Side-chain swaps in a minibinder against a DUF5666 domain-containing protein

An arginine sits between an alanine and a threonine in a short loop of the target, a DUF5666 domain-containing protein. Its side chain offers a partner both a positive tip and a long, partly nonpolar stem.

Target sequence: MSILNAWGGRLVLAACCLCLPATVQAQAPEPAITGTLKSIEAAGRLTQITVTDDQGQDYEVKLNARTDFQIRGSGDAGFVVPGQYLEGTGTLTNEQLFIQSVTIRPVMPGKRSTRRGGIAKLPPRPGQSKSAYMVGGEIEAIGPAPDYPDYTAVKLKAVRGPVIMLEKNYQLTIISDNPELLTEGATVELYGKAPPRNGQFNASGVLVKVEKFDSKEILGGGE

Starting minibinder, 65 residues: MLDLYELTDEEYERLKREMYRAFREFFRSYLREEGEGDQDEEDNEEDAEFMFQDFWEAFKSLRRR

The predicted pose of the binder on its target:
Amino acid sequence: MSILNAWGGRLVLAACCLCLPATVQAQAPEPAITGTLKSIEAAGRLTQITVTDDQGQDYEVKLNARTDFQIRGSGDAGFVVPGQYLEGTGTLTNEQLFIQSVTIRPVMPGKRSTRRGGIAKLPPRPGQSKSAYMVGGEIEAIGPAPDYPDYTAVKLKAVRGPVIMLEKNYQLTIISDNPELLTEGATVELYGKAPPRNGQFNASGVLVKVEKFDSKEILGGGE
Amino acid sequence: MLDLYELTDEEYERLKREMYRAFREFFRSYLREEGEGDQDEEDNEEDAEFMFQDFWEAFKSLRRR
Repeated sequence: MSILNAWGGRLVLAACCLCLPATVQAQAPEPAITGTLKSIEAAGRLTQITVTDDQGQDYEVKLNARTDFQIRGSGDAGFVVPGQYLEGTGTLTNEQLFIQSVTIRPVMPGKRSTRRGGIAKLPPRPGQSKSAYMVGGEIEAIGPAPDYPDYTAVKLKAVRGPVIMLEKNYQLTIISDNPELLTEGATVELYGKAPPRNGQFNASGVLVKVEKFDSKEILGGGE
Repeated sequence: MLDLYELTDEEYERLKREMYRAFREFFRSYLREEGEGDQDEEDNEEDAEFMFQDFWEAFKSLRRR
């Protein structure tokens, strides 16, 4: 018996409608524990981290496949290079998609992105352009923008249609679930309903915040 | 409230597939009403899959507790 049959398609459709507007989802629950990443250990198929809270108490947290694990922070322009996965939202004008804020989901050297590429029109919202689109894909090429000297043109693999137009001072966010990007000293937010027990915390969610990622350290570029 | 981390792996994957199926039907219907119905079925499927990967991440983040 599926525990999901009582939901029906209508509940899922309502959730889809409510979740599409990203700004409506800015309200998040408070973390149970906030601390600093002390150590990282791989043990077979599991990653275990140790987080130290502001009272000096250590907590061991095991990350499994169902843990909502995310690493995020700002990044530098060196992340916007062929082979990296770029996504963002922008306005379509004359077959060009203008984007002011992008997310890079890092692809480590020698690897390929497993995320799907695509472009999709966003539902209109009050005060939003009806030409708003979400785009994502692996970067194929980057170059000067024709007729727009203050922009960088980006072409994504497998995305038909517009050229991506990045503003000179675009905002860049790094998001990853790859434990290789974990850095000792990063801020960690632990989510979960059960209190810590014997130095262990059963986390349903783990968010690691890095102030700024260095593309030379992560991607191994130049030098 | 549904708690994703308490599901077995099979239950989790089944939930994800069922949510994708409903999401796909809603998304495709929405696009047709907004005048995007001239895209062929393969393009609609690709768009739905693309949008769902970010939807699922957002859904998980709402349930992070």

Every structure here is predicted, and every change in binding is computed from those structures rather than measured. The starting binder, which cannot be placed reliably on the target, is the first reference, meaning the best design so far.

The first design combines E49->Q and S61->R in binder helix 2, and predicted binding is stronger. A defined pose appears, with Q49 lying against target R116 and hydrogen bonding to it, while R61 only grazes target D68 and Q70. Neither swap can take the credit alone. Both enter the reference.

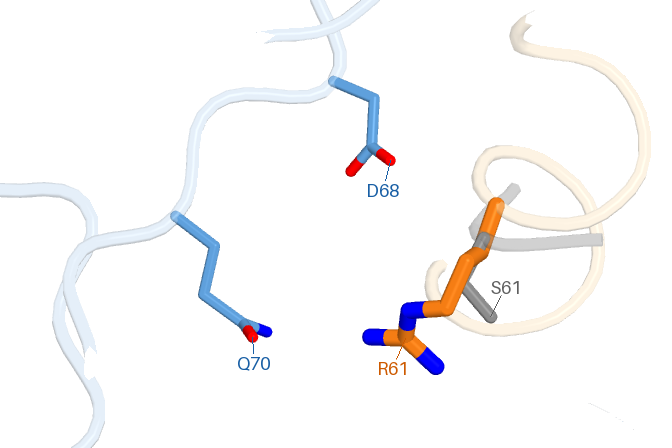
S61->R near target D68 and Q70, with the old side chain gray, the new one orange and target residues blue. Only one of the repeated predictions is pictured each time, with dashes for its possible hydrogen bonds; some don't hold up in repeat predictions, and the text doesn't count them.

E34->M, in helix 1, is predicted to stabilize the complex. The glutamate has no lasting partner, whereas methionine rests on target P124, a plausible nonpolar match. Elsewhere, binder F26 shifts from target V12 to A14, and binder F55 and A58 gain target C17 and L20, respectively. The swap is kept.

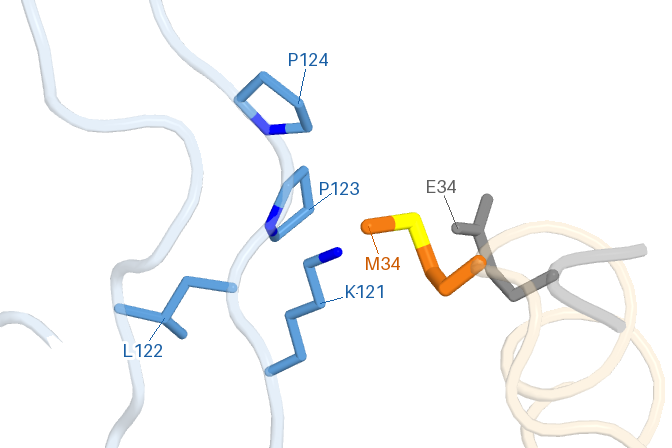
E34->M beside target K121, L122, P123 and P124.

With R61->S in helix 2, predicted affinity is lower. In the current reference, the arginine leans on target V24 and forms a salt bridge with target D68. Serine, short and neutral, merely brushes D68. Some contacts form elsewhere, but hydrogen bonds from binder Q53 to target Y85 and from binder K60 to the target A65 backbone are among those lost. R61 stays.

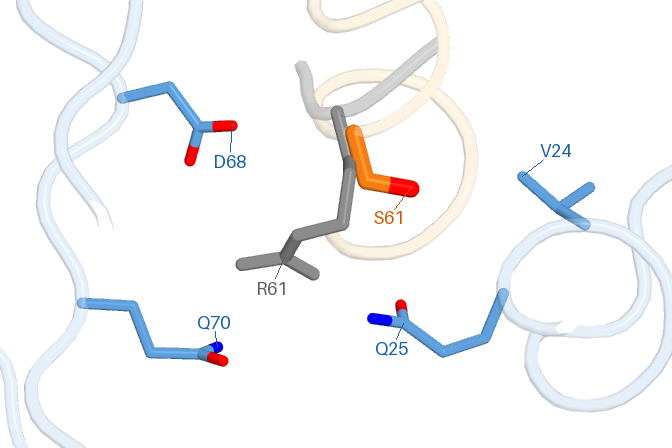
R61->S with target V24, Q25, D68 and Q70.

Y5->M, in the binder's opening loop, gives stronger predicted binding. Tyrosine lies along target N202, A203 and S204, hydrogen bonds to N202 and makes a backbone hydrogen bond with target R66. Methionine simply nestles against R66 and S204. Its flexibility may allow an easier fit, though the contacts do not explain why this outweighs the lost bonds. M5 is carried forward.

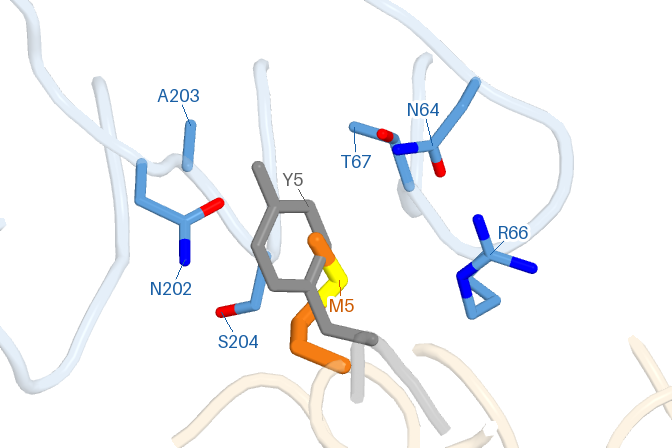
Y5->M among target R66, N202, A203 and S204.

R64->W, late in helix 2, is predicted to destabilize the complex. Arginine pairs with target D68, hydrogen bonds to target Y191 and makes a backbone hydrogen bond with target S204. Tryptophan still covers target D68, Y191 and G205 but supplies none of these polar links, suggesting that bulk cannot replace them. The reference is unchanged.

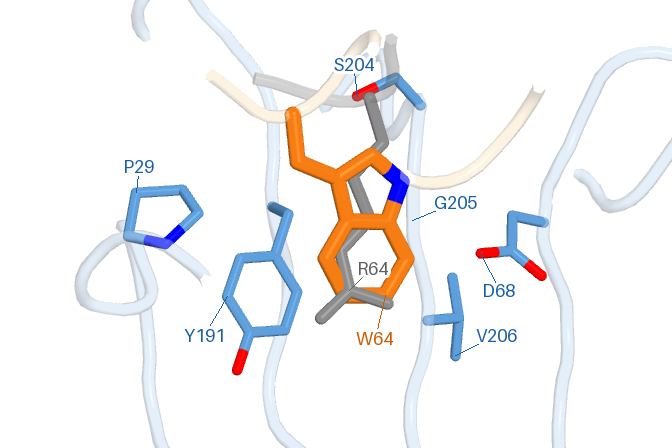
R64->W with target D68, Y191, S204 and G205.

For L4->Y, in the opening loop, predicted binding is much weaker. Leucine only skims target R66, and tyrosine makes fuller contact with it, but binder R64 loses its hydrogen bond to target Y191. The ring may disturb the local fit, although these changes hardly account for so large a drop. L4 is retained.

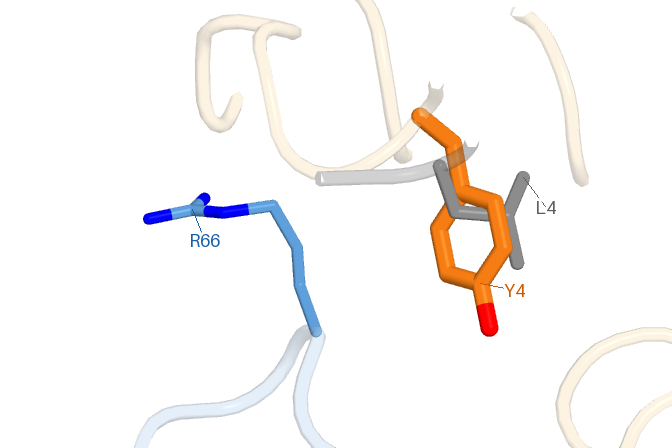
L4->Y next to target R66.

Pairing M51->D with E57->Q in helix 2 gives far lower predicted affinity. In the reference, M51 sits on target A120 and M134, and E57 forms salt bridges with target R105 and R115. The variant has no trustworthy placement, so its contacts are unknown. Putting a charge on a nonpolar patch and neutralizing an arginine partner could each be costly, but their effects cannot be separated. Both swaps are dropped.

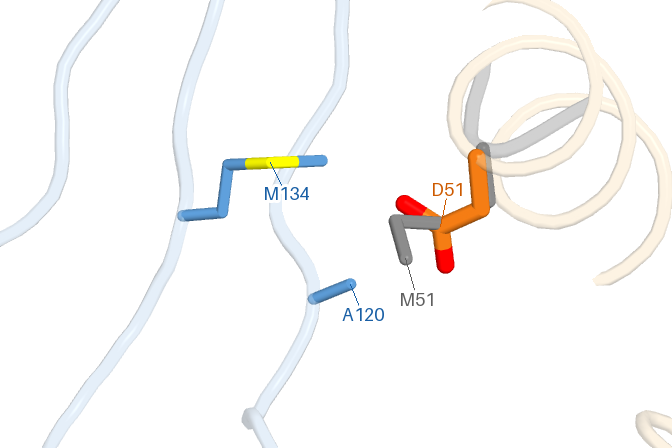
M51->D laid onto the earlier design's pose, with target A120 and M134.

D54->Q, midway along helix 2, raises predicted affinity. Aspartate has a salt bridge to target R115 but also lies near the like charge of target E87. Neutral glutamine gives up the bridge and reaches target M134, so relief of repulsion and added packing may both help. Hydrogen bonds also appear from binder Q39 to target R160 and from binder D47 to the target I119 backbone. This becomes the reference.

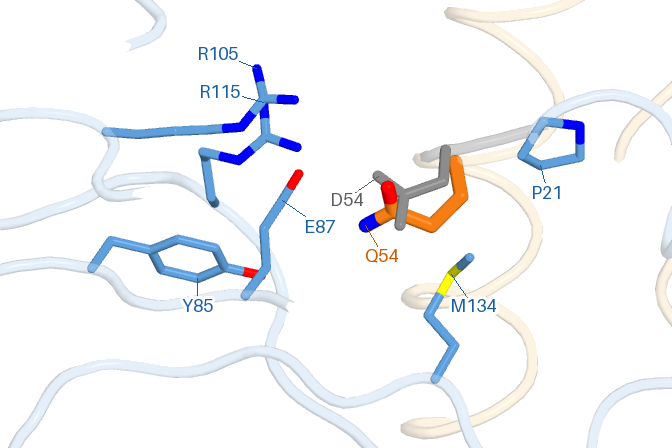
D54->Q among target E87, R105, R115 and M134.

Predicted binding is weaker with M51->W in helix 2. Methionine spans target A120 and M134, while tryptophan keeps A120 but trades M134 for target L122. Binder D47 loses its bond to target I119, and binder F50 comes off target R116. The rigid ring is probably too large to sit where methionine does. M51 stays.

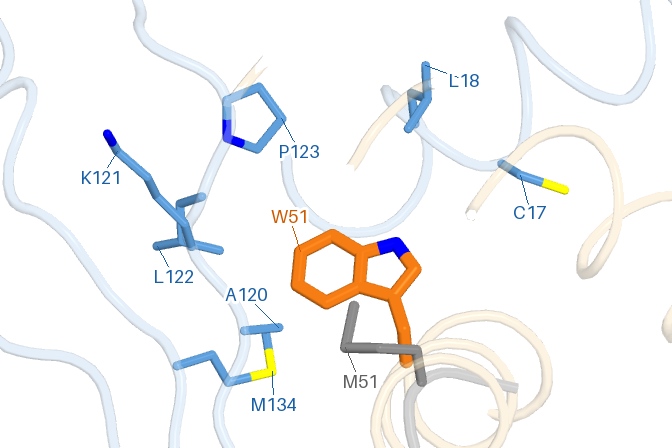
M51->W with target A120, L122 and M134.

E6->K, in the opening loop, leaves predicted affinity about the same. Neither side chain engages the target consistently, which probably explains why reversing the charge matters so little. The reference keeps E6.

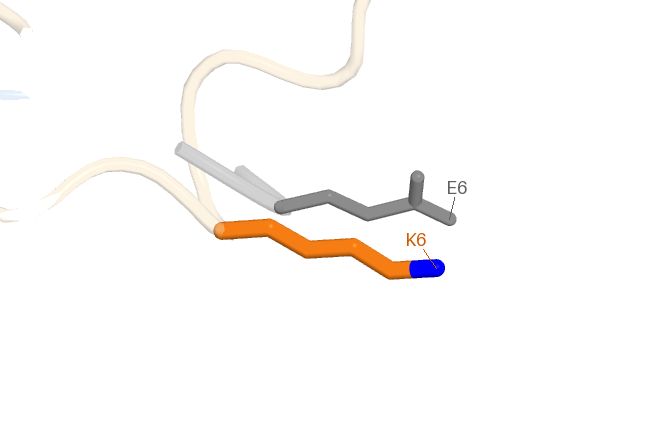
E6->K, with no target residue close enough to be drawn.

The helix 2 swap D47->M lowers predicted affinity. Aspartate hydrogen bonds to the target I119 backbone and pairs with target R160. Methionine does neither and makes only glancing contact with I119. The bonds from binder Y30 to the target K121 backbone and from binder Q39 to R160 also go, as does binder M51's contact with target M134. A polar side chain seems to suit this spot, and the swap is discarded.

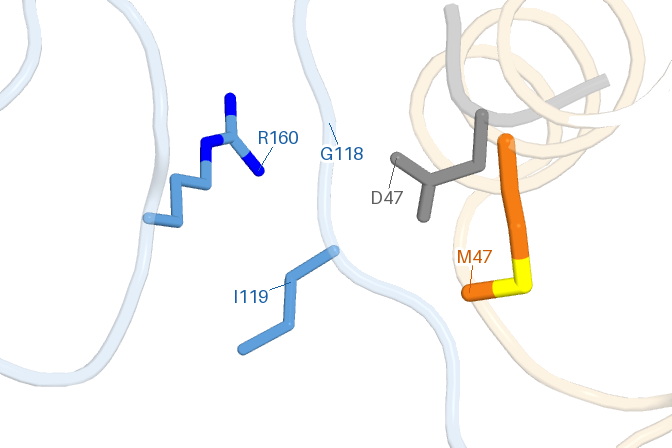
D47->M beside target G118, I119 and R160.

R61->S, now made in the updated reference, is again predicted to destabilize the complex. Serine scarcely reaches target V24 and D68, and the salt bridge disappears. Binder D47 also loses its bond to target I119, and binder R64 its packing against target S204. The same result in two backgrounds suggests that arginine's reach and charge are useful here, and R61 remains.

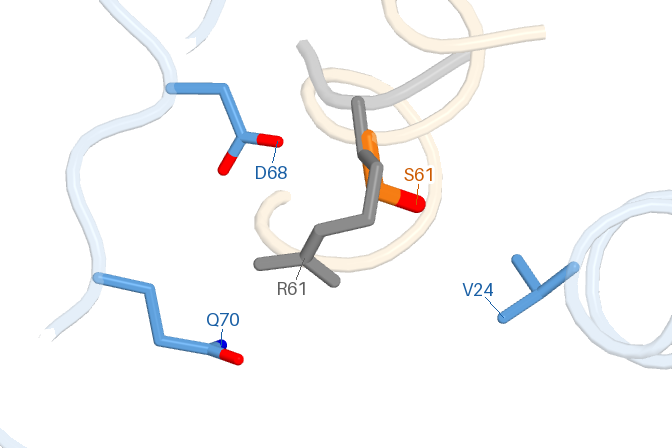
R61->S near target V24, D68 and Q70.

With A22->S in helix 1, predicted binding is essentially unchanged. Neither alanine nor serine has a persistent target partner. Binder R61 slips off target V24 without evident cost, hinting that this contact matters less than its salt bridge. The swap is not adopted.

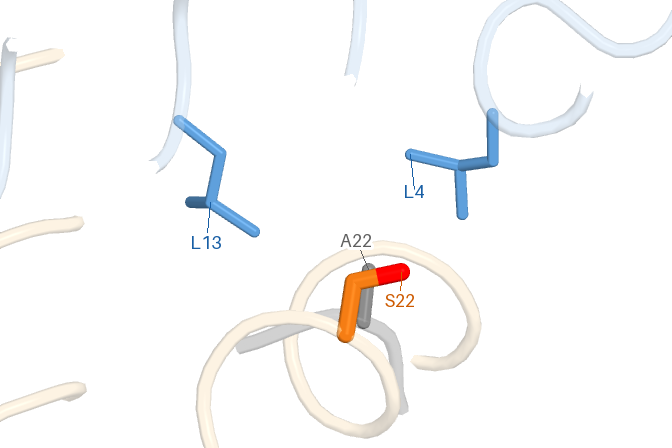
A22->S with target L4 and L13.

Y12->A, in helix 1, is predicted to destabilize the complex greatly. The tyrosine ring lies against target A65 and R66, which alanine's methyl group fails to reach. Binder K60 loses its bond to the A65 backbone, and farther away binder D47 and F50 lose their holds on target I119 and R116. The ring may therefore help seat the whole binder. Y12 is kept.

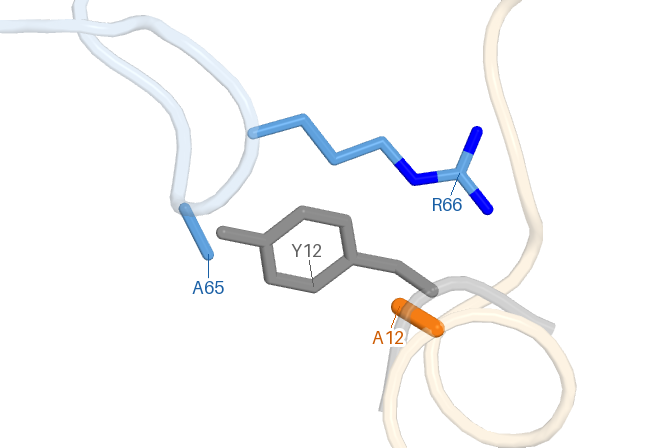
Y12->A beside target A65 and R66.

Predicted affinity is far lower for D9->Q, a turn earlier in helix 1. Aspartate forms a salt bridge with target R66, while uncharged glutamine only grazes that arginine and target A65. Binder K60 also leaves R66, and binder R61 loses its bridge to target D68. The charge pair appears to anchor this end of the interface, and D9 stays.

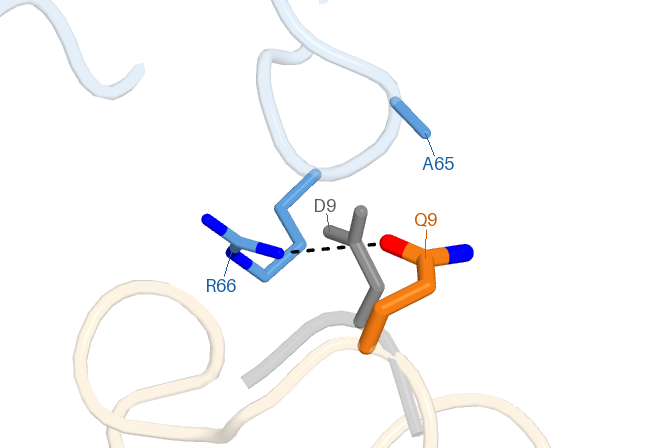
D9->Q near target A65 and R66.

E46->A and D47->N, made together in helix 2, strengthen predicted binding. Position 46 remains marginal, brushing target G117 and A158 before and only G117 after. Asparagine preserves the hydrogen bond to the target I119 backbone but gives up the salt bridge to target R160. That arginine now pairs with binder D40 and releases binder Q39, while binder F55 gains target L13. The gain cannot be assigned to either swap, though comparison with M47 suggests that the backbone bond matters more than a charge at this position. Both are kept.

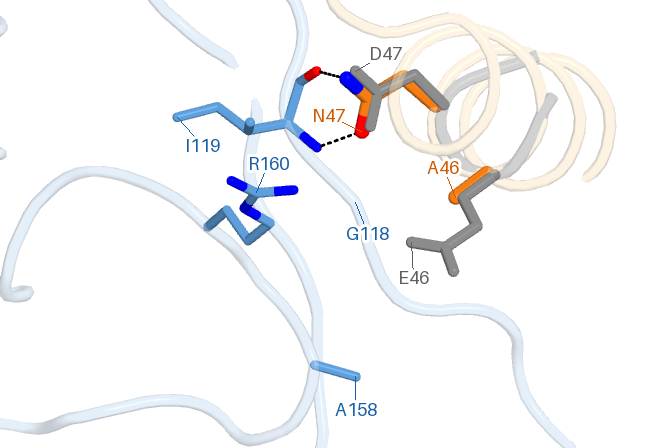
E46->A and D47->N with target G118, I119, A158 and R160.

This design is the best overall, with far stronger predicted binding than the start and a confidently modelled interface. It carries Y5->M, E34->M, E46->A, D47->N, E49->Q, D54->Q and S61->R.

Final sequence: MLDLMELTDEEYERLKREMYRAFREFFRSYLREMGEGDQDEEDNEANAQFMFQQFWEAFKRLRRR

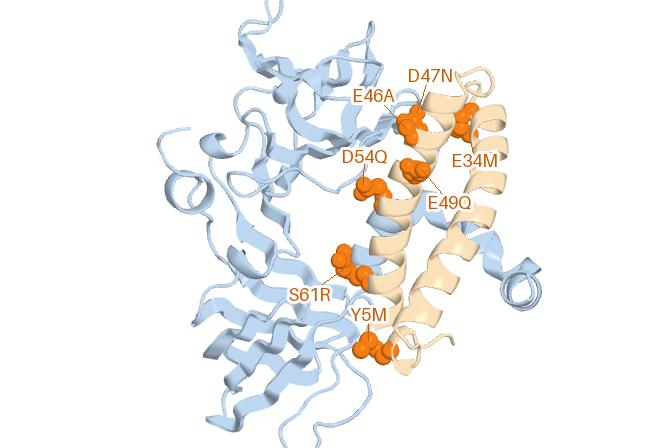
The whole final complex, with the target pale blue, the binder pale orange and side chains that differ from the start as orange spheres.

Around target R66, the predictions favor an acid at binder position 9, a tyrosine ring at 12 and a flexible methionine at 5. Nearby target D68 is best served by long, positive side chains, the arginines at binder positions 61 and 64.

Along binder helix 2, they favor a small hydrogen-bonding residue at 47 for the target I119 backbone, a slender nonpolar one at 51 for target A120 and M134, and a neutral amide at 54 near target E87. Binder Q49 and E57 meet target arginines, though neither is tested alone. Nonpolar contacts complete the modelled interface: methionine is preferred to glutamate at binder position 34, where it ends up against target K121, and the untested binder F23, F26 and F55 cover the target helix from L13 to L20.

The predictions argue against large rings at binder positions 4, 51 and 64, shortening Y12 or R61, neutralizing D9, a nonpolar residue at 47, and combining an acid at 51 with a neutral 57. Binder positions 6 and 22 appear indifferent to the swaps tried.